# Mutational analysis of a nanobody against a Pleomorphomonas Hpt domain-containing protein

Target, an Hpt domain-containing protein from Pleomorphomonas: MNDDERMNGSPIDLRHLAEQTFGNAELEAEVLRLFLKQSRDCLDRLSATPDAGIAHLLLGSARGIGARAVAEAASALESALLRGSDGGADLVRLREAVAAATAFVEARLGGRG

Starting nanobody (VHH): QVQLQESGGGLVQAGGSLRLSCAASGNISDFFMVGWYRQAPGKERELVASIYPRRITNYADSVKGRFTISRDNAKNTVYLQMNSLKPEDTAVYYCAAINLLNLGSLRGGVDGIDYWGQGTQVTVSS

Predicted starting complex, target first:
């Protein structure tokens, strides 16, 4: 089993997202665009300085849109930082989860490219 | 600190119209959602209408076609135009907002609202 098959098994829970956005496709797209911006900003800040609060922010947003793997990775990073760990391995996993979600979102927003 | 101030409530006869205003102390472009909620006596607070970026809107079924939510960025104000009012619309109306960065509260459930106004009474007589 390759990483693409495991990572592409729906990085965004689309049923959850549709429920959260009232089935409104335009709102769904806007929410996904905001998530791309926020996740990039959070990752940039976390890469510069480990911060449990930033991990927590990304966790909340990921749960809101149904980005399950991102939420799990952000939660793990937050927990590690709160324990006083450097969170390095957790940050790597978070970065990978965000990359997979980003690729999925970009394909969905721009049509398959 | 963001503050929301409602105005425009009052007493009106059934079939009449009112326009509610919600003035924000912060920039309304910084909100993911601004919405109007209402609470009738003995009932739970419920979403009436909400507006999102790019002028995307959502309405409760009970007000579709009668109420219109809009925003005026220059005045930093969100409006609720209420037409064809019914006695069942009688309630305290609250302005509410969700911070742009709070994607965890997308449906606008009451517990997920970041900021509430004080409320304005709307009374629709028969």

The site was largely helical, with a hydrophobic patch (target L27, V31, L34, F35 and I65) accompanied by polar target residues E19, Q20, E26, E30 and Q38 and a loop bearing target F22. All three binder complementarity-determining regions (CDRs) initially touched it. Numbering is sequential along each chain, not by an antibody scheme, and residues are the binder's unless marked as the target's. All structures and outcomes were computed, not measured in an assay.

## Round 1

R107S, in CDR3, left predicted affinity essentially unchanged and was not kept. Arginine had hydrogen-bonded to the target E19 backbone and lain against target Q20 and F22. Serine only grazed the latter two, suggesting that these contacts were dispensable in the starting design.

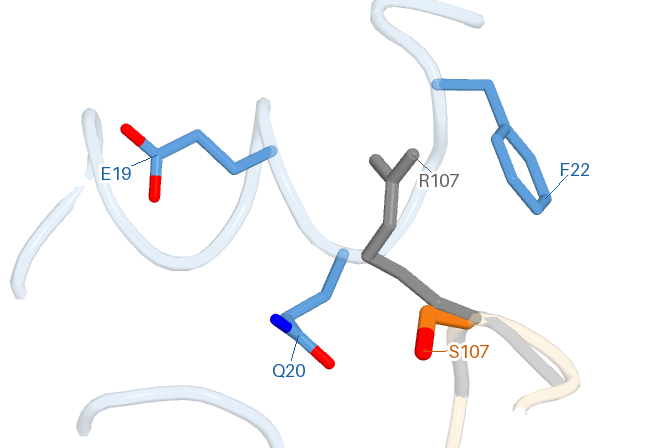
R107S near target E19, Q20 and F22, with the old side chain gray, the new one orange and target residues blue. Here and below, any dashes link polar atoms that lie close in one sampled model; the text follows the consensus of the predictions, so the two can differ.

## Round 2

I56W and T57N in CDR2, with L101I in CDR3, were predicted to destabilize the complex greatly. Previously, I56 had touched target E26 and L27, T57 had lacked a steady partner, and L101 had made a backbone hydrogen bond to target Q38. The variant could not be placed reliably, leaving the cause unresolved.

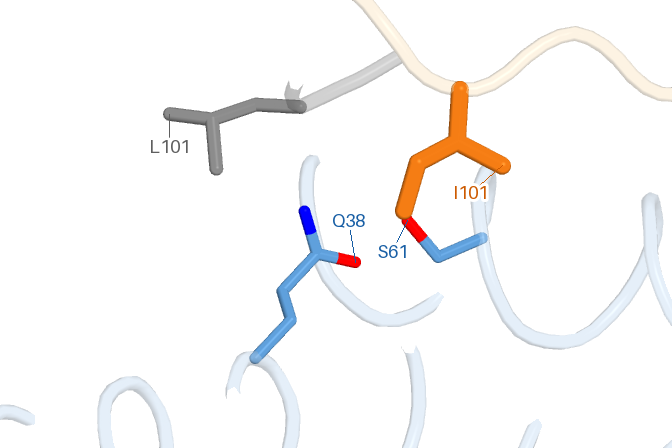
L101I, overlaid on the earlier pose, near target Q38 and S61.

## Round 3

With L106P in CDR3, predicted affinity fell. Leucine had nestled against target Q20, V31 and I65, whereas the variant's binding mode was uncertain. Proline may have both shortened the hydrophobic reach and constrained the loop.

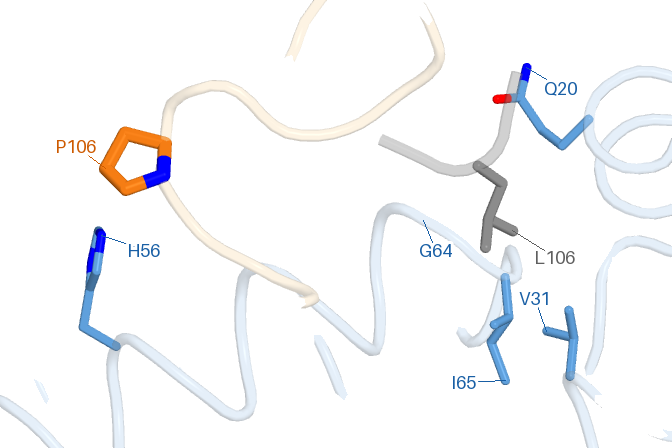
L106P, overlaid on the earlier pose, near target Q20, V31 and I65.

## Round 4

The CDR2 mutation R54S lowered predicted affinity sharply. Arginine had rested against target E30, although close to the positive target R33. No dependable pose emerged for serine, but a long, positive side chain beside the glutamate was plausibly worth the nearby repulsion.

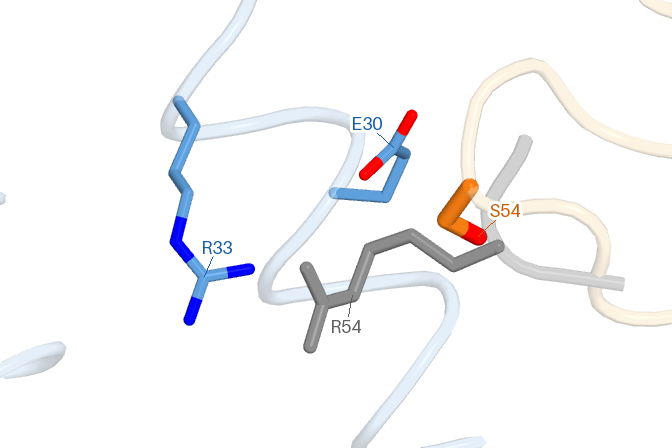
R54S near target E30 and R33.

## Round 5

P53L, in CDR2, was predicted to be neutral and was not retained. Both side chains touched target E30. R55 gained salt bridges to target E26 and E30, and R54 no longer lay near target R33, yet these apparently favorable changes brought no net benefit.

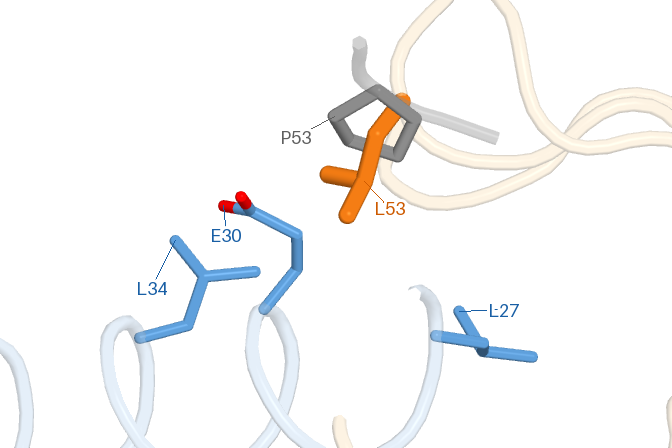
P53L near target L27, E30 and L34.

## Round 6

Combining F32D in CDR1 with P53L and R107L reduced predicted affinity and left the pose uncertain. F32 had covered target L27, V31 and L34. Placing a charge against those hydrophobic residues was probably costly, although F32D was not tested alone.

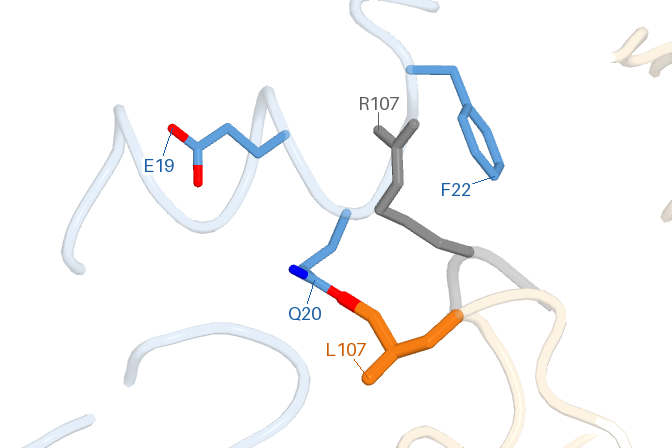
R107L near target E19, Q20 and F22.

## Round 7

G104T, in CDR3, was predicted to stabilize the complex, and this variant replaced the start as the running best. Glycine had only skimmed target G60, S61 and G64. Threonine settled against target G60, while L103 gained contact with target I65. The added side chain probably filled space over the target glycine.

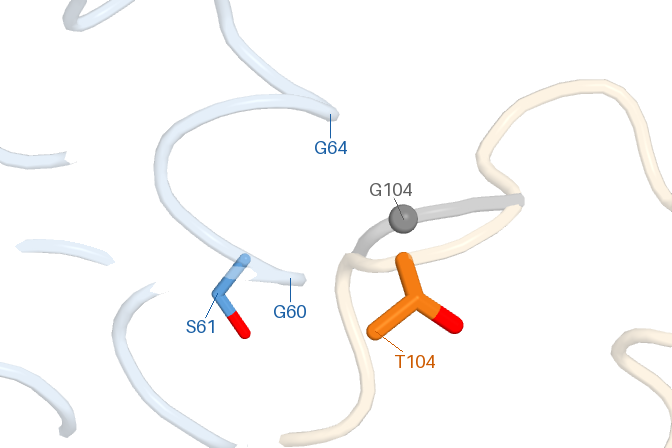
G104T near target G60, S61 and G64.

## Round 8

Predicted affinity fell when R107I was added to the running best. Isoleucine met target R63 and G64 instead of Q20 and F22, and its side chain could not hydrogen-bond to the target E19 backbone. L103 also lost target I65, suggesting a shifted CDR3.

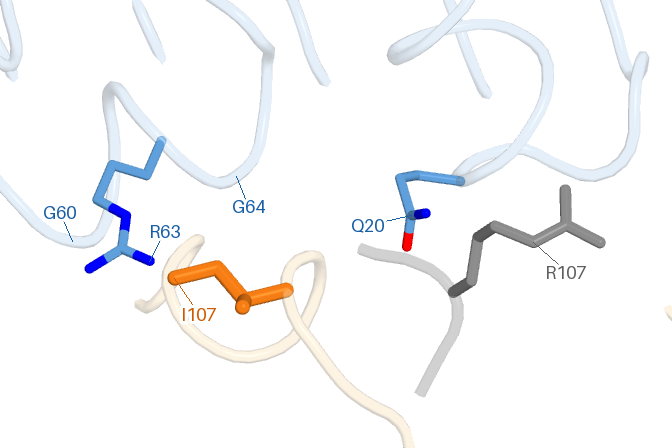
R107I near target Q20, R63 and G64, with the old binder overlaid on the new pose.

## Round 9

R107N was predicted to destabilize the complex. Asparagine kept contact with target Q20 and F22 and formed a backbone-to-backbone hydrogen bond with the former, but the bond to target E19 and the contact between L103 and target I65 disappeared. Since serine had been tolerated earlier, this position may have become more sensitive after G104T.

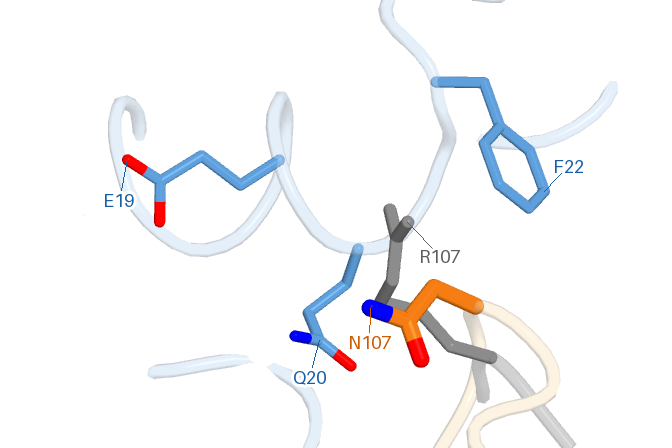
R107N near target E19, Q20 and F22.

## Round 10

With L106I, predicted affinity rose, and the mutation joined G104T in the running best. Leucine had by then been touching only target Q20 and V31, whereas isoleucine also reached target I65. Branching nearer the backbone may have fitted this hydrophobic surface better.

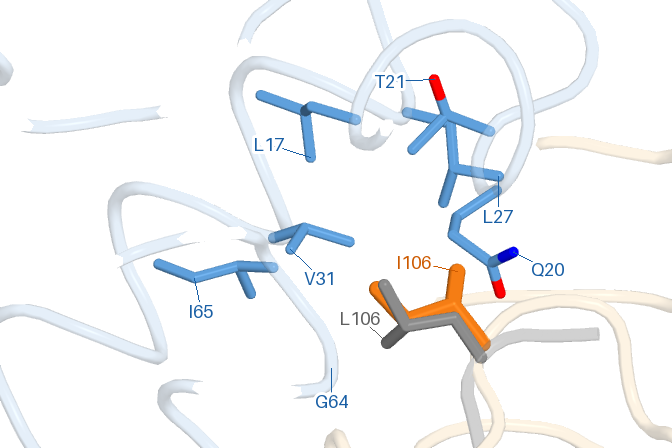
L106I near target Q20, V31 and I65.

## Round 11

Y52F and N58V in CDR2, with the reversion I106L, caused a large fall in predicted affinity. V58 retained target F22, but F52 lost it, and L106 made only glancing contacts. L103 also lost target L34 and F35, and T104 lost target G60. This loosening of CDR3 apparently outweighed a new salt bridge between R54 and target E30.

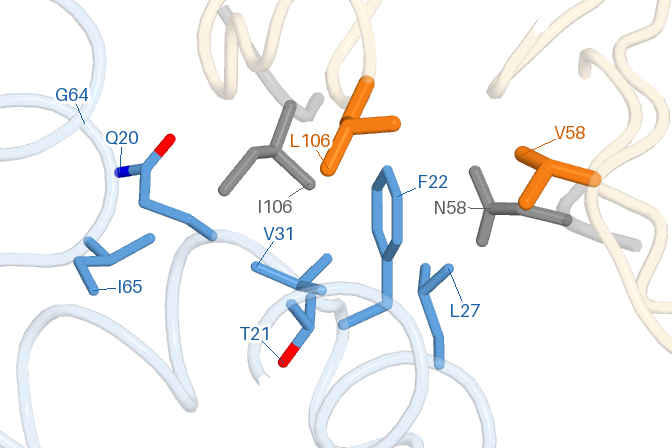
I106L and N58V near target Q20, F22, V31 and I65.

## Round 12

Together, Y52F and the CDR3 mutations L100T and R107K were predicted to destabilize the complex. F52 preserved tyrosine's contacts, T100 exchanged packing against target L34 for a backbone hydrogen bond to target Q38, and K107 formed a salt bridge with target E19 instead of bonding to its backbone. L103 lost target I65. The polar gains may not have repaid the hydrophobic losses.

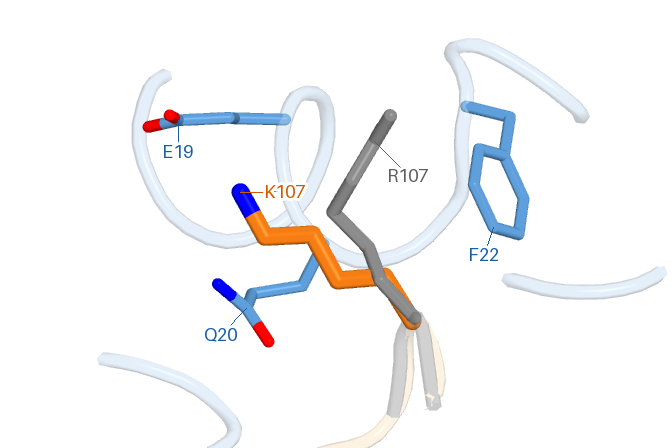
R107K near target E19, Q20 and F22.

## Round 13

N58V, L101F and I106L jointly lowered predicted affinity. Positions 58 and 106 kept their partners, and F101 added contacts with target L34 and K37, so the contacts did not explain the decline. Undoing L106I may have contributed.

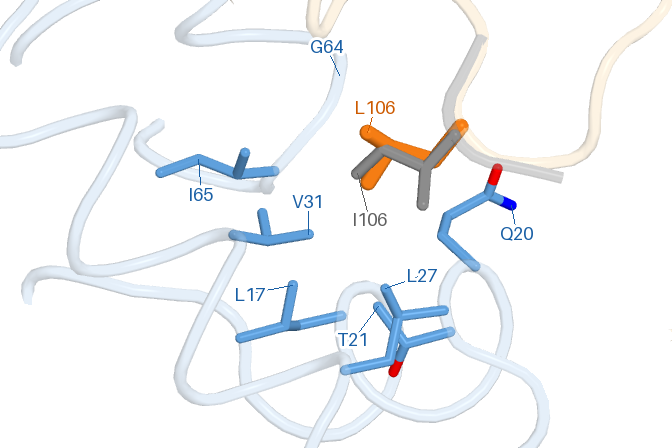
I106L near target Q20, V31 and I65.

## Round 14

With L100I, T104N and R107I, all in CDR3, predicted affinity fell steeply. N104 still met target G60, but I100 scarcely reached target L34, I107 lost target E19 and F22, and Y52 also lost target F22. These scattered losses probably mattered more than the salt bridge that R54 gained with target E30.

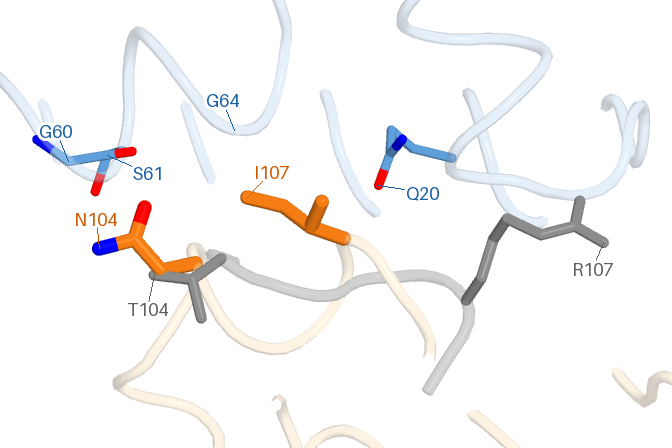
R107I and T104N near target Q20, G60 and G64, with the old binder overlaid on the new pose.

## Round 15

N102W, in CDR3, was predicted to destabilize the complex severely. Asparagine had lacked a consistent partner. Tryptophan reached target L57, but neighboring L103 lost target I65. The bulky ring may have gained its contact by distorting the loop.

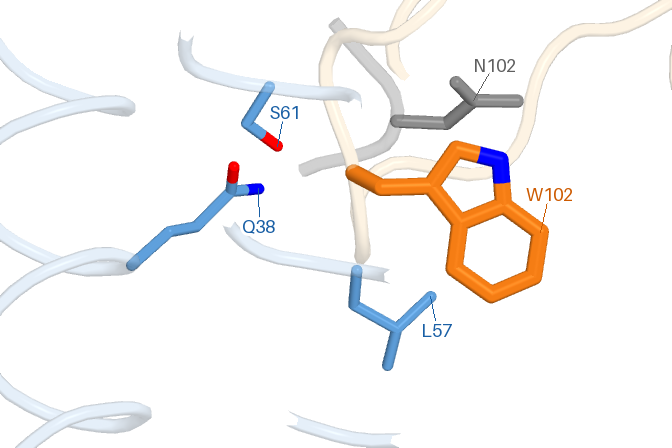
N102W near target Q38, L57 and S61.

## Round 16

L101H made no appreciable difference to predicted affinity, and the running best stood. The hydrogen bond to target Q38 persisted, as might be expected of an interaction made through the backbone.

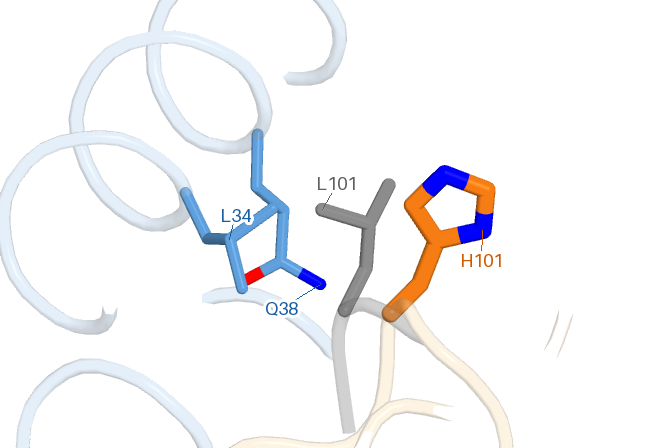
L101H near target L34 and Q38.

## Round 17

F32W, R54W and L100P, one in each CDR, produced a large drop in predicted affinity. The replaced residues had contacted target L27, E30, V31 and L34, and the variant had no trustworthy pose. Losing R54 was a plausible cause, given round 4, but added bulk or proline's rigidity could also have mattered.

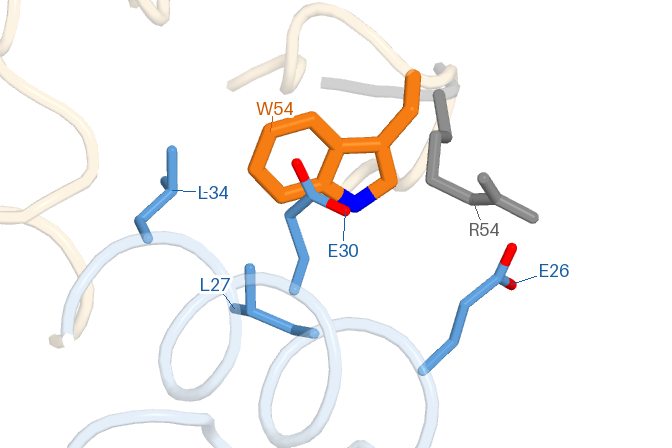
R54W, overlaid on the earlier pose, near target E26, L27, E30 and L34.

## Round 18

F32L, L101H and the CDR3 mutation L103M were together predicted to stabilize the complex, and all were kept. L32 only brushed target V31 and L34, while H101 retained the bond to target Q38. Flexible M103 kept target L34, F35 and S61 and exchanged target I65 for V31. R54 gained a salt bridge to target E30, and I106 and R107 gained backbone hydrogen bonds to target Q20. Because L101H alone had been neutral, the other two mutations may have reseated the interface, but neither was isolated.

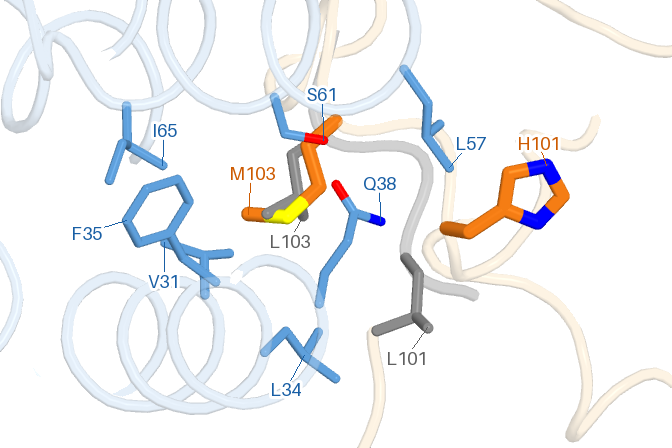
L103M and L101H near target V31, L34, F35 and Q38.

## Final design and target preferences

The best design overall carried F32L, L101H, L103M, G104T and L106I. Its predicted affinity was far above that of the start, and its interface was modelled with confidence.

Final nanobody: QVQLQESGGGLVQAGGSLRLSCAASGNISDFLMVGWYRQAPGKERELVASIYPRRITNYADSVKGRFTISRDNAKNTVYLQMNSLKPEDTAVYYCAAINLHNMTSIRGGVDGIDYWGQGTQVTVSS

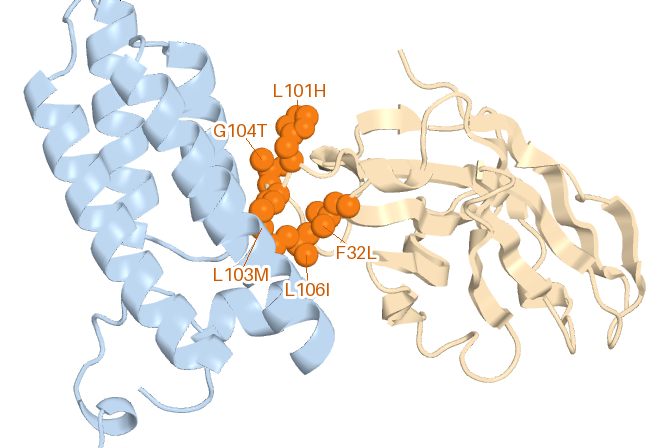
The final complex, with the target pale blue, the binder pale orange and side chains that differ from the start as orange spheres.

The predictions favored a CDR3 fitted closely to the target's helices: leucine at 100 against target L34, a flexible hydrophobic residue at 103 against target V31, L34 and F35, threonine at 104 over target G60, and isoleucine at 106 against target Q20 and V31. Only G104T and L106I were shown to help individually. With T104 present, arginine was preferred at 107, beside target E19, Q20 and F22. Position 101, which bonded through its backbone, accepted leucine or histidine.

In CDR2, the predictions favored keeping R54 beside target E30, while Y52, I56 and N58 together covered target F22, E26 and L27. They disfavored serine at 54, proline at 106, tryptophan at 102 and, less certainly, charged or polar replacements at 32 and 100. Extra salt bridges or peripheral contacts did not reliably raise predicted affinity, particularly when hydrophobic packing was lost with them.